# Recognizing a subunit of DNA polymerase V

The target is the autoproteolytic subunit of the error-prone translesion DNA polymerase V from Betaproteobacteria. Its binding site is a surface of strands and loops, bordered by two glutamates on a helix. The binder is a 69-residue miniprotein that lays two helices across it.

Target sequence: MSAELLHDQHWRVFRCPPDQPTNRIAYCATPIPAGFPSPAEGYLDDYLSLDEHMIQDKASTLLLRAKGDSMIEEHICDGDLLIVDRGRQAKSGDIVVATLDGEFTLKRLLICGKNLILQPANPDYQPITVSPEQEFEVFGVVSGIARQF

Starting binder: SRLMAIYAYFQNIVEQVARVRDPGKSDREFARDLRDALEVAKEVEGMDITDEEQREMLLDIFRGEGINV

The two are predicted to dock like this:
Amino acid sequence: MSAELLHDQHWRVFRCPPDQPTNRIAYCATPIPAGFPSPAEGYLDDYLSLDEHMIQDKASTLLLRAKGDSMIEEHICDGDLLIVDRGRQAKSGDIVVATLDGEFTLKRLLICGKNLILQPANPDYQPITVSPEQEFEVFGVVSGIARQF
Amino acid sequence: SRLMAIYAYFQNIVEQVARVRDPGKSDREFARDLRDALEVAKEVEGMDITDEEQREMLLDIFRGEGINV
């Protein structure tokens, strides 16, 4: 079973197949200190499915590769997988994949009355206030990312 | 400084939204929409600003933009 490529020439899009079994992986609930070393103990006493942890609704969710660095201060890097929920209404403050005049963009959405602001998370980029003559549509809400080293 | 960076951010948002402002909205309605949007921005960015500091800052920005509230 393979992911379906949905669109676009600027995006690599993958859809989660419905009705897939989940894989439960051993999970240590005790956080590991990143800075100062501490005594290690036996912490493996639970399980977690990454899919169930990361995805609220598989039927409405698909995966996209992030491109560029406009969201670097939200720790979304070039090449990250974006977990995108297309069945959820976008709210002010959500990170969204949207189209603006036919071009895909990844930004934080701020809603001010009827006005929309697409805010990057990178000081090298300026916010974009959507003007009335522009075509804007939310493609989906980004609920998470996945990154391999 | 911390507050100056937040001020510049709020001011930039207010200026940009003012350019596309709905002419049918009163200043009070417009200011309310801005306050709501900037409250979300404060929360998602984790801005270190008290409610009183934010209120005073926005009143100053609104005054500078000719928004009477």

All structures and binding outcomes here come from prediction rather than measurement. Each step is compared with the parent sequence, the best design so far. Residues numbered up to 69 belong to the binder, and those with higher numbers to the target.

## The two helices on the strands

Step 1 changes Asp33 to Glu and Val40 to Lys. I'd call the pair a predicted loser for binding. In the parent, Asp33 rests against the target's Cys112 and Gly113, and Val40 against Ser92 and Leu110. The variant has no reliable bound pose. A long, charged lysine may suit Leu110 poorly, though either mutation could be responsible.

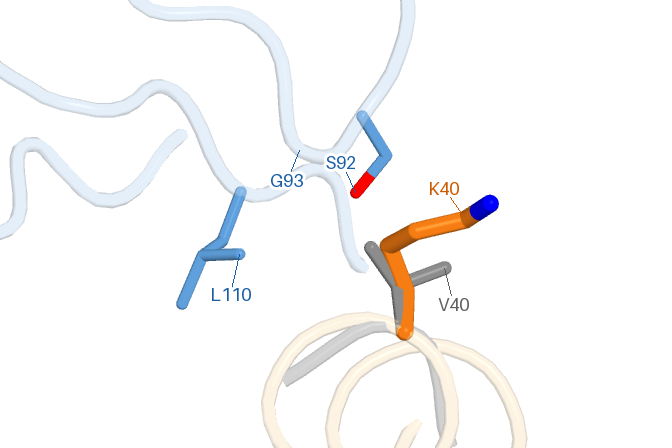
Val40 to Lys near the target's Ser92, Gly93 and Leu110, with the old side chain gray, the new one orange and target residues blue. These views use one predicted model apiece and draw its polar contacts as dashes; the text goes by what most predictions agree on, which may be fewer bonds.

If step 2 introduces Ile13 to Pro and Gln16 to Leu, the predicted verdict is impaired binding. Ile13 covers Ile117 and Pro127, and Gln16 hydrogen-bonds to Thr129. Proline tends to disrupt a helix and a leucine side chain cannot hydrogen-bond, so either may explain why the placement becomes uncertain.

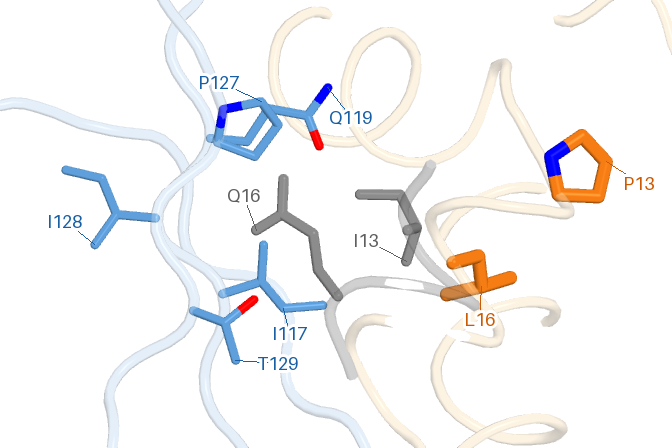
Ile13 to Pro and Gln16 to Leu, overlaid on the parent's pose near Ile117, Pro127 and Thr129.

In step 3, the model says Asn12 to Met with Ala37 to Val weakens the interface. Asn12 only grazes Gln126 and Pro127, whereas Ala37 sits directly against Cys112. No dependable pose emerges, perhaps because a branched valine needs more room than the alanine leaves.

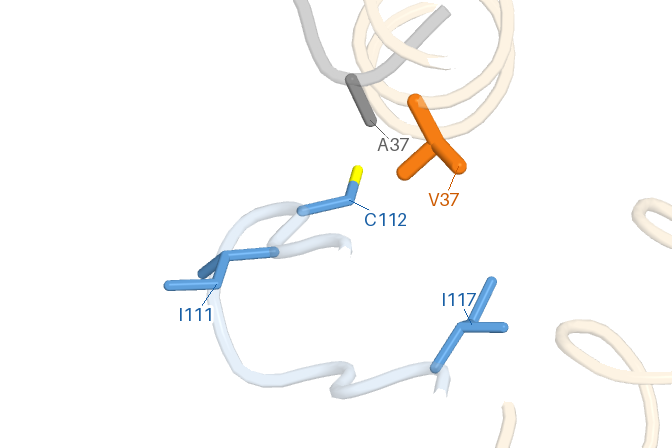
Ala37 to Val beside Ile111, Cys112 and Ile117.

## The acidic edge and the central contacts

Step 4 tests Val17 to Ala and Glu45 to Gln. The predicted outcome is about the same affinity, and the parent is kept. Val17 lies on Asn115 and Ile117, while alanine merely brushes the surface. Gln45 removes a negative charge near the target's Glu74 but makes little contact, and Asn12 settles onto Pro127. Lost packing and relieved repulsion may cancel.

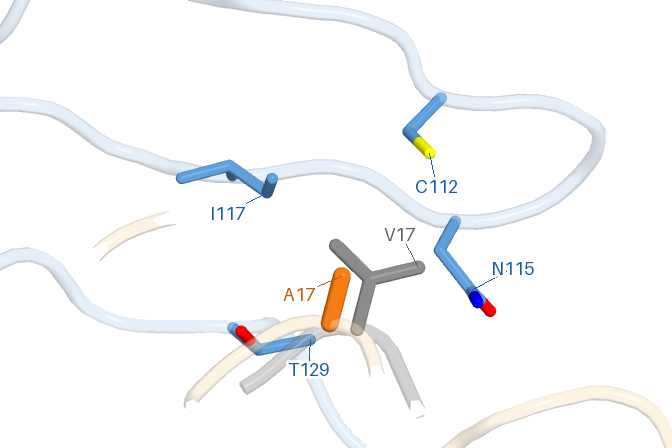
Val17 to Ala near Cys112, Asn115, Ile117 and Thr129.

Step 5 changes Asn12 to Gln and Glu45 to Arg: predicted binding improves over the parent. The longer Gln12 hydrogen-bonds to Gln126 and lies against Pro127. Arg45 replaces a likely repulsion from Glu74 with a salt bridge to Glu73. Both plausibly help, although Val20 loses a backbone hydrogen bond to Asn115. This variant becomes the parent sequence.

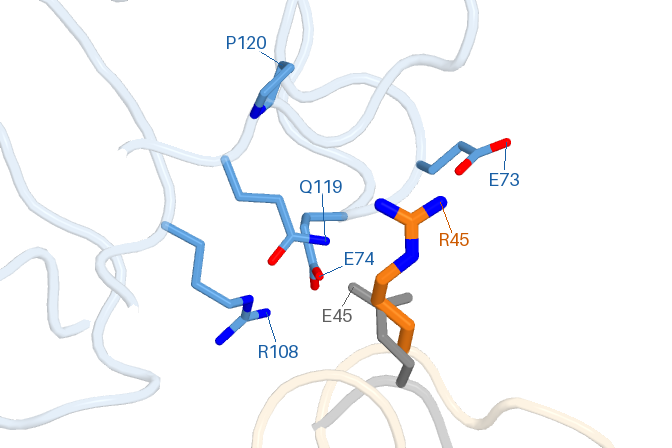
Glu45 to Arg near Glu73, Glu74 and Arg108.

Step 6 brings Asp33 to Tyr and Leu34 to Trp, which I'd call a heavy loser for predicted binding. Both original residues meet Cys112, with Asp33 also against Gly113. The variant cannot be placed reliably, and two large rings may hold the helix away from this close approach.

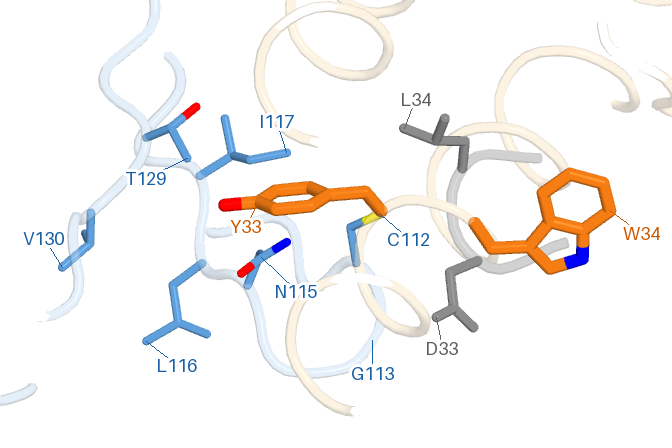
Asp33 to Tyr and Leu34 to Trp, overlaid on the parent's pose near Cys112, Gly113 and Asn115.

If step 7 introduces Leu34 to Ala and Arg45 to Glu, the expected verdict is severe impairment. Alanine gives up most of the side chain that meets Cys112, and glutamate puts a negative charge where the bridge to Glu73 was. Either could account for the lack of a convincing complex.

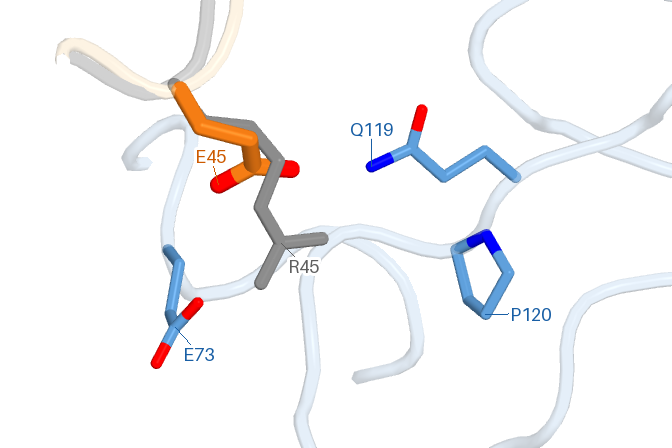
Arg45 to Glu, overlaid on the parent's pose near Glu73, Gln119 and Pro120.

In step 8, the model says Asp33 to Thr with Val40 to Glu greatly weakens the interface. The parent's contacts with Cys112, Gly113, Ser92 and Leu110 give way to an uncertain pose. Position 40 has now fared badly with either charge, suggesting a preference for compact nonpolar packing, but position 33 changes in both cases.

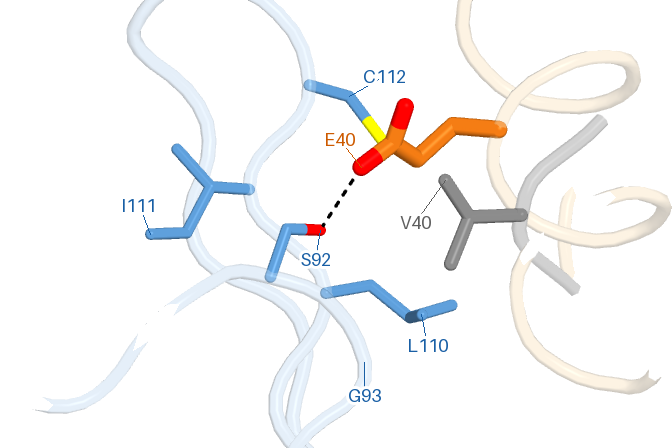
Val40 to Glu near Ser92, Leu110 and Cys112.

Step 9 tests Val20 to His and Arg45 to Thr. The predicted outcome is a large loss of affinity, with no settled pose. Histidine is bulkier than the valine touching Ser131, and threonine is too short and lacks the charge to replace the salt bridge to Glu73.

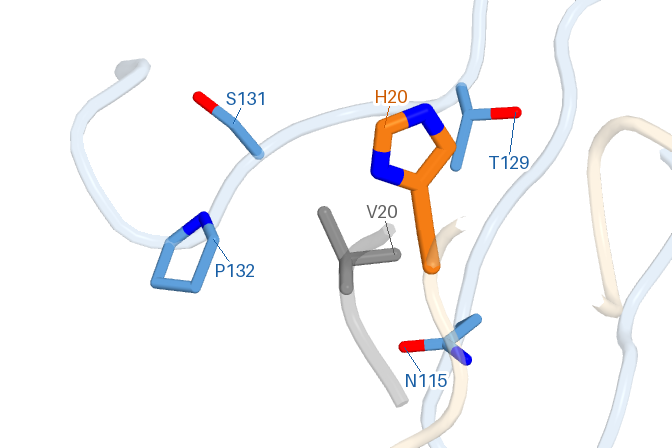
Val20 to His, overlaid on the parent's pose near Asn115, Thr129, Ser131 and Pro132.

Step 10 changes Asp22 to Asn, Asp33 to Glu, Leu34 to Val and Ala37 to Met: modelled binding deteriorates sharply. Asp22 lies in a loop without lasting target contact, but the other three all meet Cys112. Reshaping that cluster probably spoils the fit, although the uncertain pose cannot show which mutation matters.

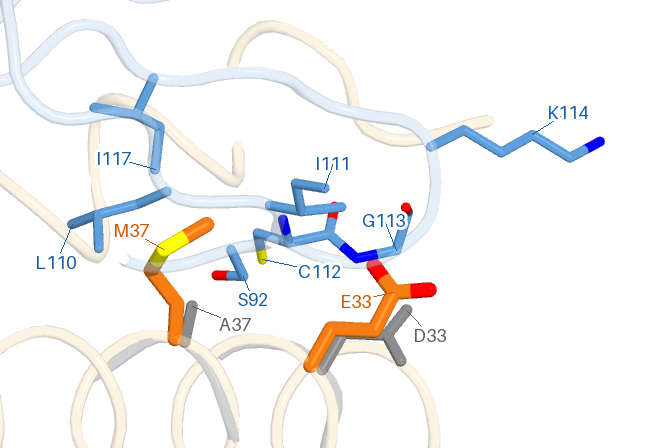
Ala37 to Met and Asp33 to Glu, overlaid on the parent's pose near Leu110, Cys112 and Gly113.

Step 11 pairs Gln12 to Thr with Arg45 to Phe, and I'd call it a loser by a wide predicted margin. Threonine probably falls short of Gln126 and Pro127, and phenylalanine offers Glu73 no positive charge. With both of these polar anchors replaced, the binder finds no dependable position.

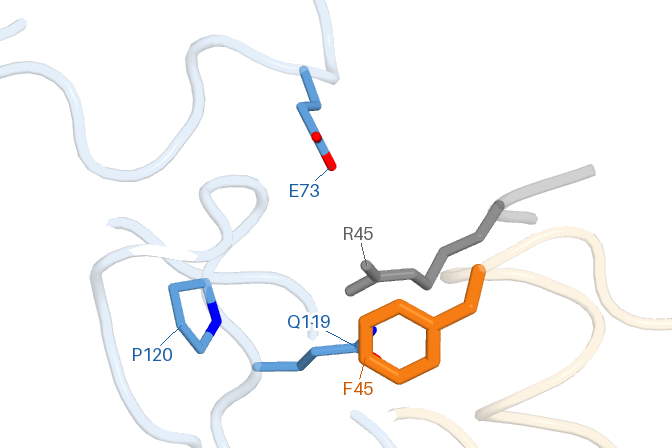
Arg45 to Phe, overlaid on the parent's pose near Glu73, Gln119 and Pro120.

If step 12 introduces Leu34 to Phe and Ala41 to Asn, the predicted verdict is much poorer binding. Leu34 meets Cys112 and Ala41 meets Leu110, but the variant has no trustworthy pose. The ring may fit badly at 34, or the polar amide may be a poor partner for Leu110.

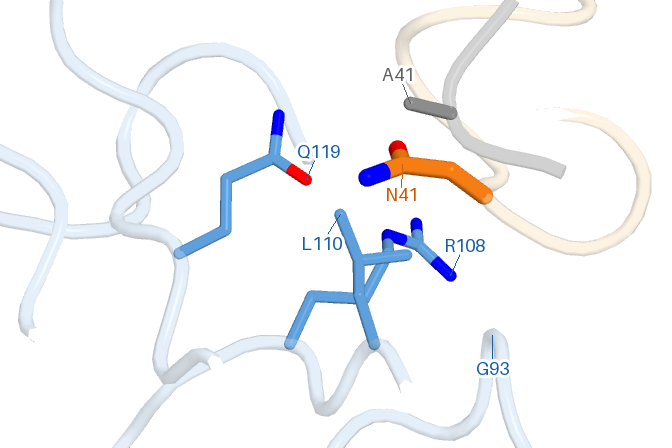
Ala41 to Asn, overlaid on the parent's pose near Arg108, Leu110 and Gln119.

## Along the first helix and around Leu110

In step 13, the model says Tyr9 to Trp with Val20 to Met weakens the interface. Tyr9 lies against Gln119 and hydrogen-bonds to it, while Val20 touches Ser131. Tryptophan lacks the tyrosine hydroxyl and methionine is longer than valine, and either difference might unsettle the pose.

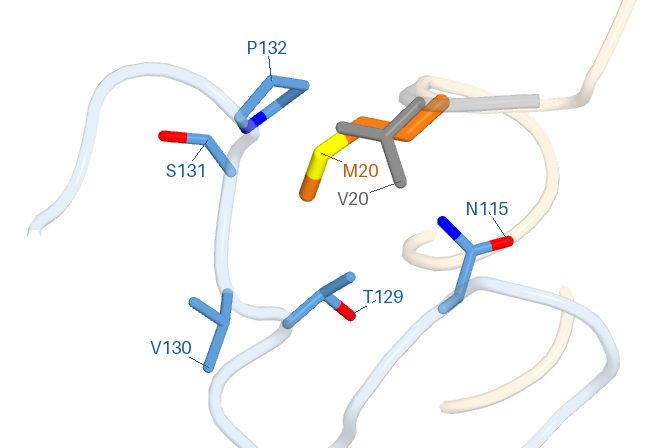
Val20 to Met near Asn115, Thr129, Ser131 and Pro132.

Step 14 tests Gln16 to Arg and Arg19 to Glu. The predicted outcome is a gain of affinity, and both are carried forward. Gln16 hydrogen-bonds to Thr129 and the backbone of Pro127; arginine keeps only the backbone bond but also lies along the proline. Position 19 makes no lasting contact in either form. Elsewhere, Arg45 adds a salt bridge to Glu74, while Tyr9 loses its bond to Gln119 and Ile13 leaves Ile117 and Pro127. These mixed changes do not fully explain the gain.

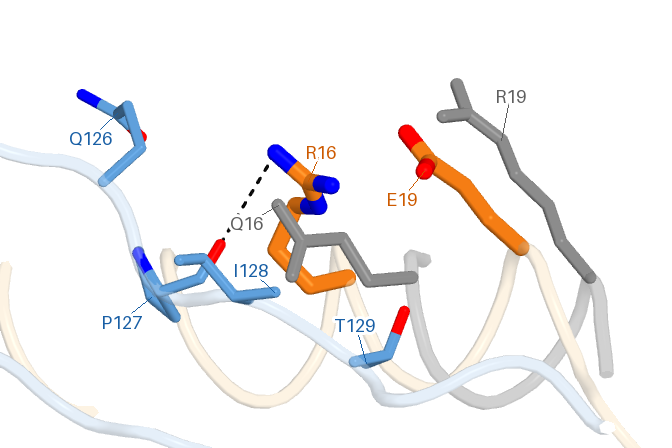
Gln16 to Arg and Arg19 to Glu, shown with Gln126, Pro127 and Thr129.

Step 15 changes Ala41 to Phe and Glu65 to Gln: predicted binding improves greatly, giving a new parent sequence. Where alanine reaches only Leu110, the ring spans Arg108, Leu110 and Gln119. Tyr9 moves off Gln119, packs against Glu73 and Ala121, and hydrogen-bonds to Glu73. Position 65 stays clear of the target, so the likelier cause is phenylalanine filling vacant space, though it is not tested alone.

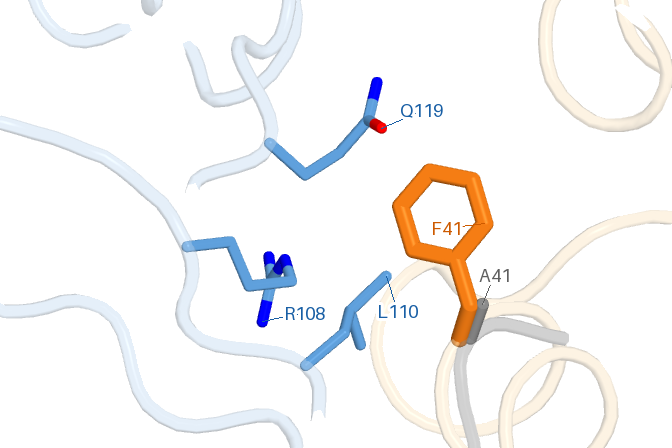
Ala41 to Phe beside Arg108, Leu110 and Gln119.

Step 16 brings Val17 to Asp and Val20 to Ile, a pair I'd call a major loser for expected binding. In the parent, these valines rest on Ile117 and Thr129, respectively. The variant has no reliable pose. Since alanine at 17 is tolerated in step 4, burying a charge against Ile117 seems a likelier problem than lost packing, though Ile20 may contribute.

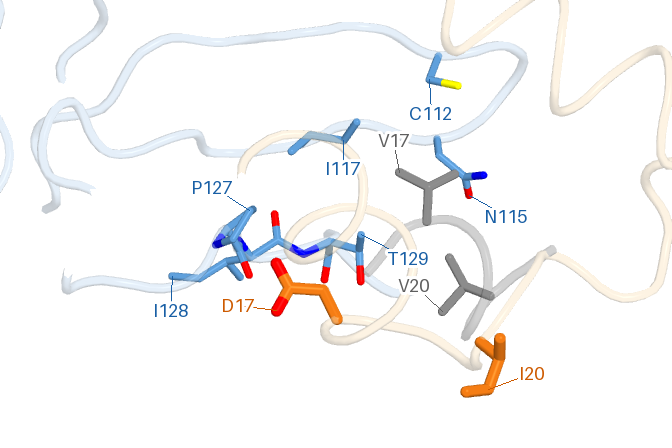
Val17 to Asp and Val20 to Ile, overlaid on the parent's pose near Asn115, Ile117 and Thr129.

## The rim of the interface

If step 17 introduces Tyr9 to Leu, Arg16 to Met, Val40 to Tyr and Val44 to Tyr, the predicted verdict is severe impairment. Tyr9 now hydrogen-bonds to Glu73 and the Asn122 backbone, and Arg16 to the Pro127 backbone; neither replacement side chain can do this. The new tyrosines may also crowd Ser92, Gly93 and Arg108, where the valines sit. The pose is too uncertain to separate these effects.

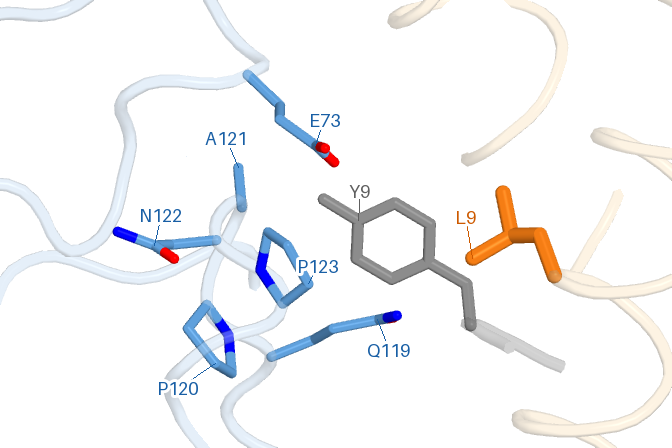
Tyr9 to Leu near Glu73, Ala121, Asn122 and Pro123.

Step 18 combines Met4 to Arg, Lys25 to Val, Arg28 to Glu and Val44 to Lys. The model says this strengthens the interface, and all four are kept. Positions 4 and 28 have no lasting target contact, and position 25 loses only a glancing touch with Gly113. Lys44 lies against Gly93 and Arg108 as valine does, despite its positive charge. Arg16 trades its bond to the Pro127 backbone for a hydrogen bond and packing with Thr129. The contacts offer no clear cause for the gain.

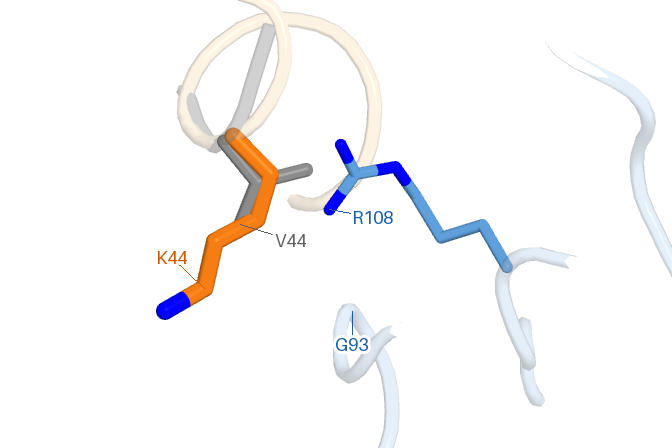
Val44 to Lys beside Gly93 and Arg108.

## What the target asks of a binder

The best design is the product of step 18, which also carries the mutations of steps 5, 14 and 15. It is predicted to bind far better than the starting design, with a confidently modelled interface.

Final binder: SRLRAIYAYFQQIVERVAEVRDPGVSDEEFARDLRDALEVFKEKRGMDITDEEQREMLLDIFRGQGINV

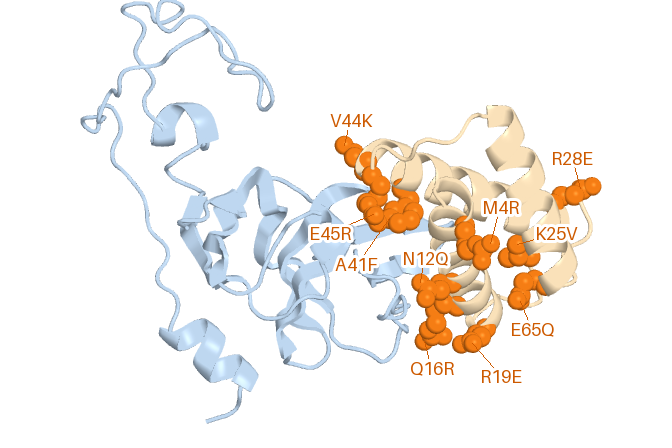
The whole final complex, with the target pale blue, the binder pale orange and side chains that differ from the start as orange spheres.

On the binder's second helix, the predictions favor an aromatic ring at 41 across Arg108, Leu110 and Gln119, and arginine at 45 facing Glu73 and Glu74. They favor keeping Asp33, Leu34 and Ala37 around Cys112, and a compact valine at 40 against Ser92. Position 44 accepts valine or lysine.

On the first helix, they favor tyrosine at 9, bonding to Glu73 and the Asn122 backbone, and long polar side chains at 12 and 16. In the final model, Gln12 bonds to the Pro123 backbone and Arg16 to Thr129, and both lie against Pro127. Ile13, Val17 and Val20 supply nonpolar packing on Gln119, Ile117 and Thr129, respectively.

The predictions disfavor extra bulk around Cys112, charge at 17 or 40, proline at 13, and giving up the positive charge at 45. Because every step combines mutations, each of these preferences is an inference rather than an isolated effect.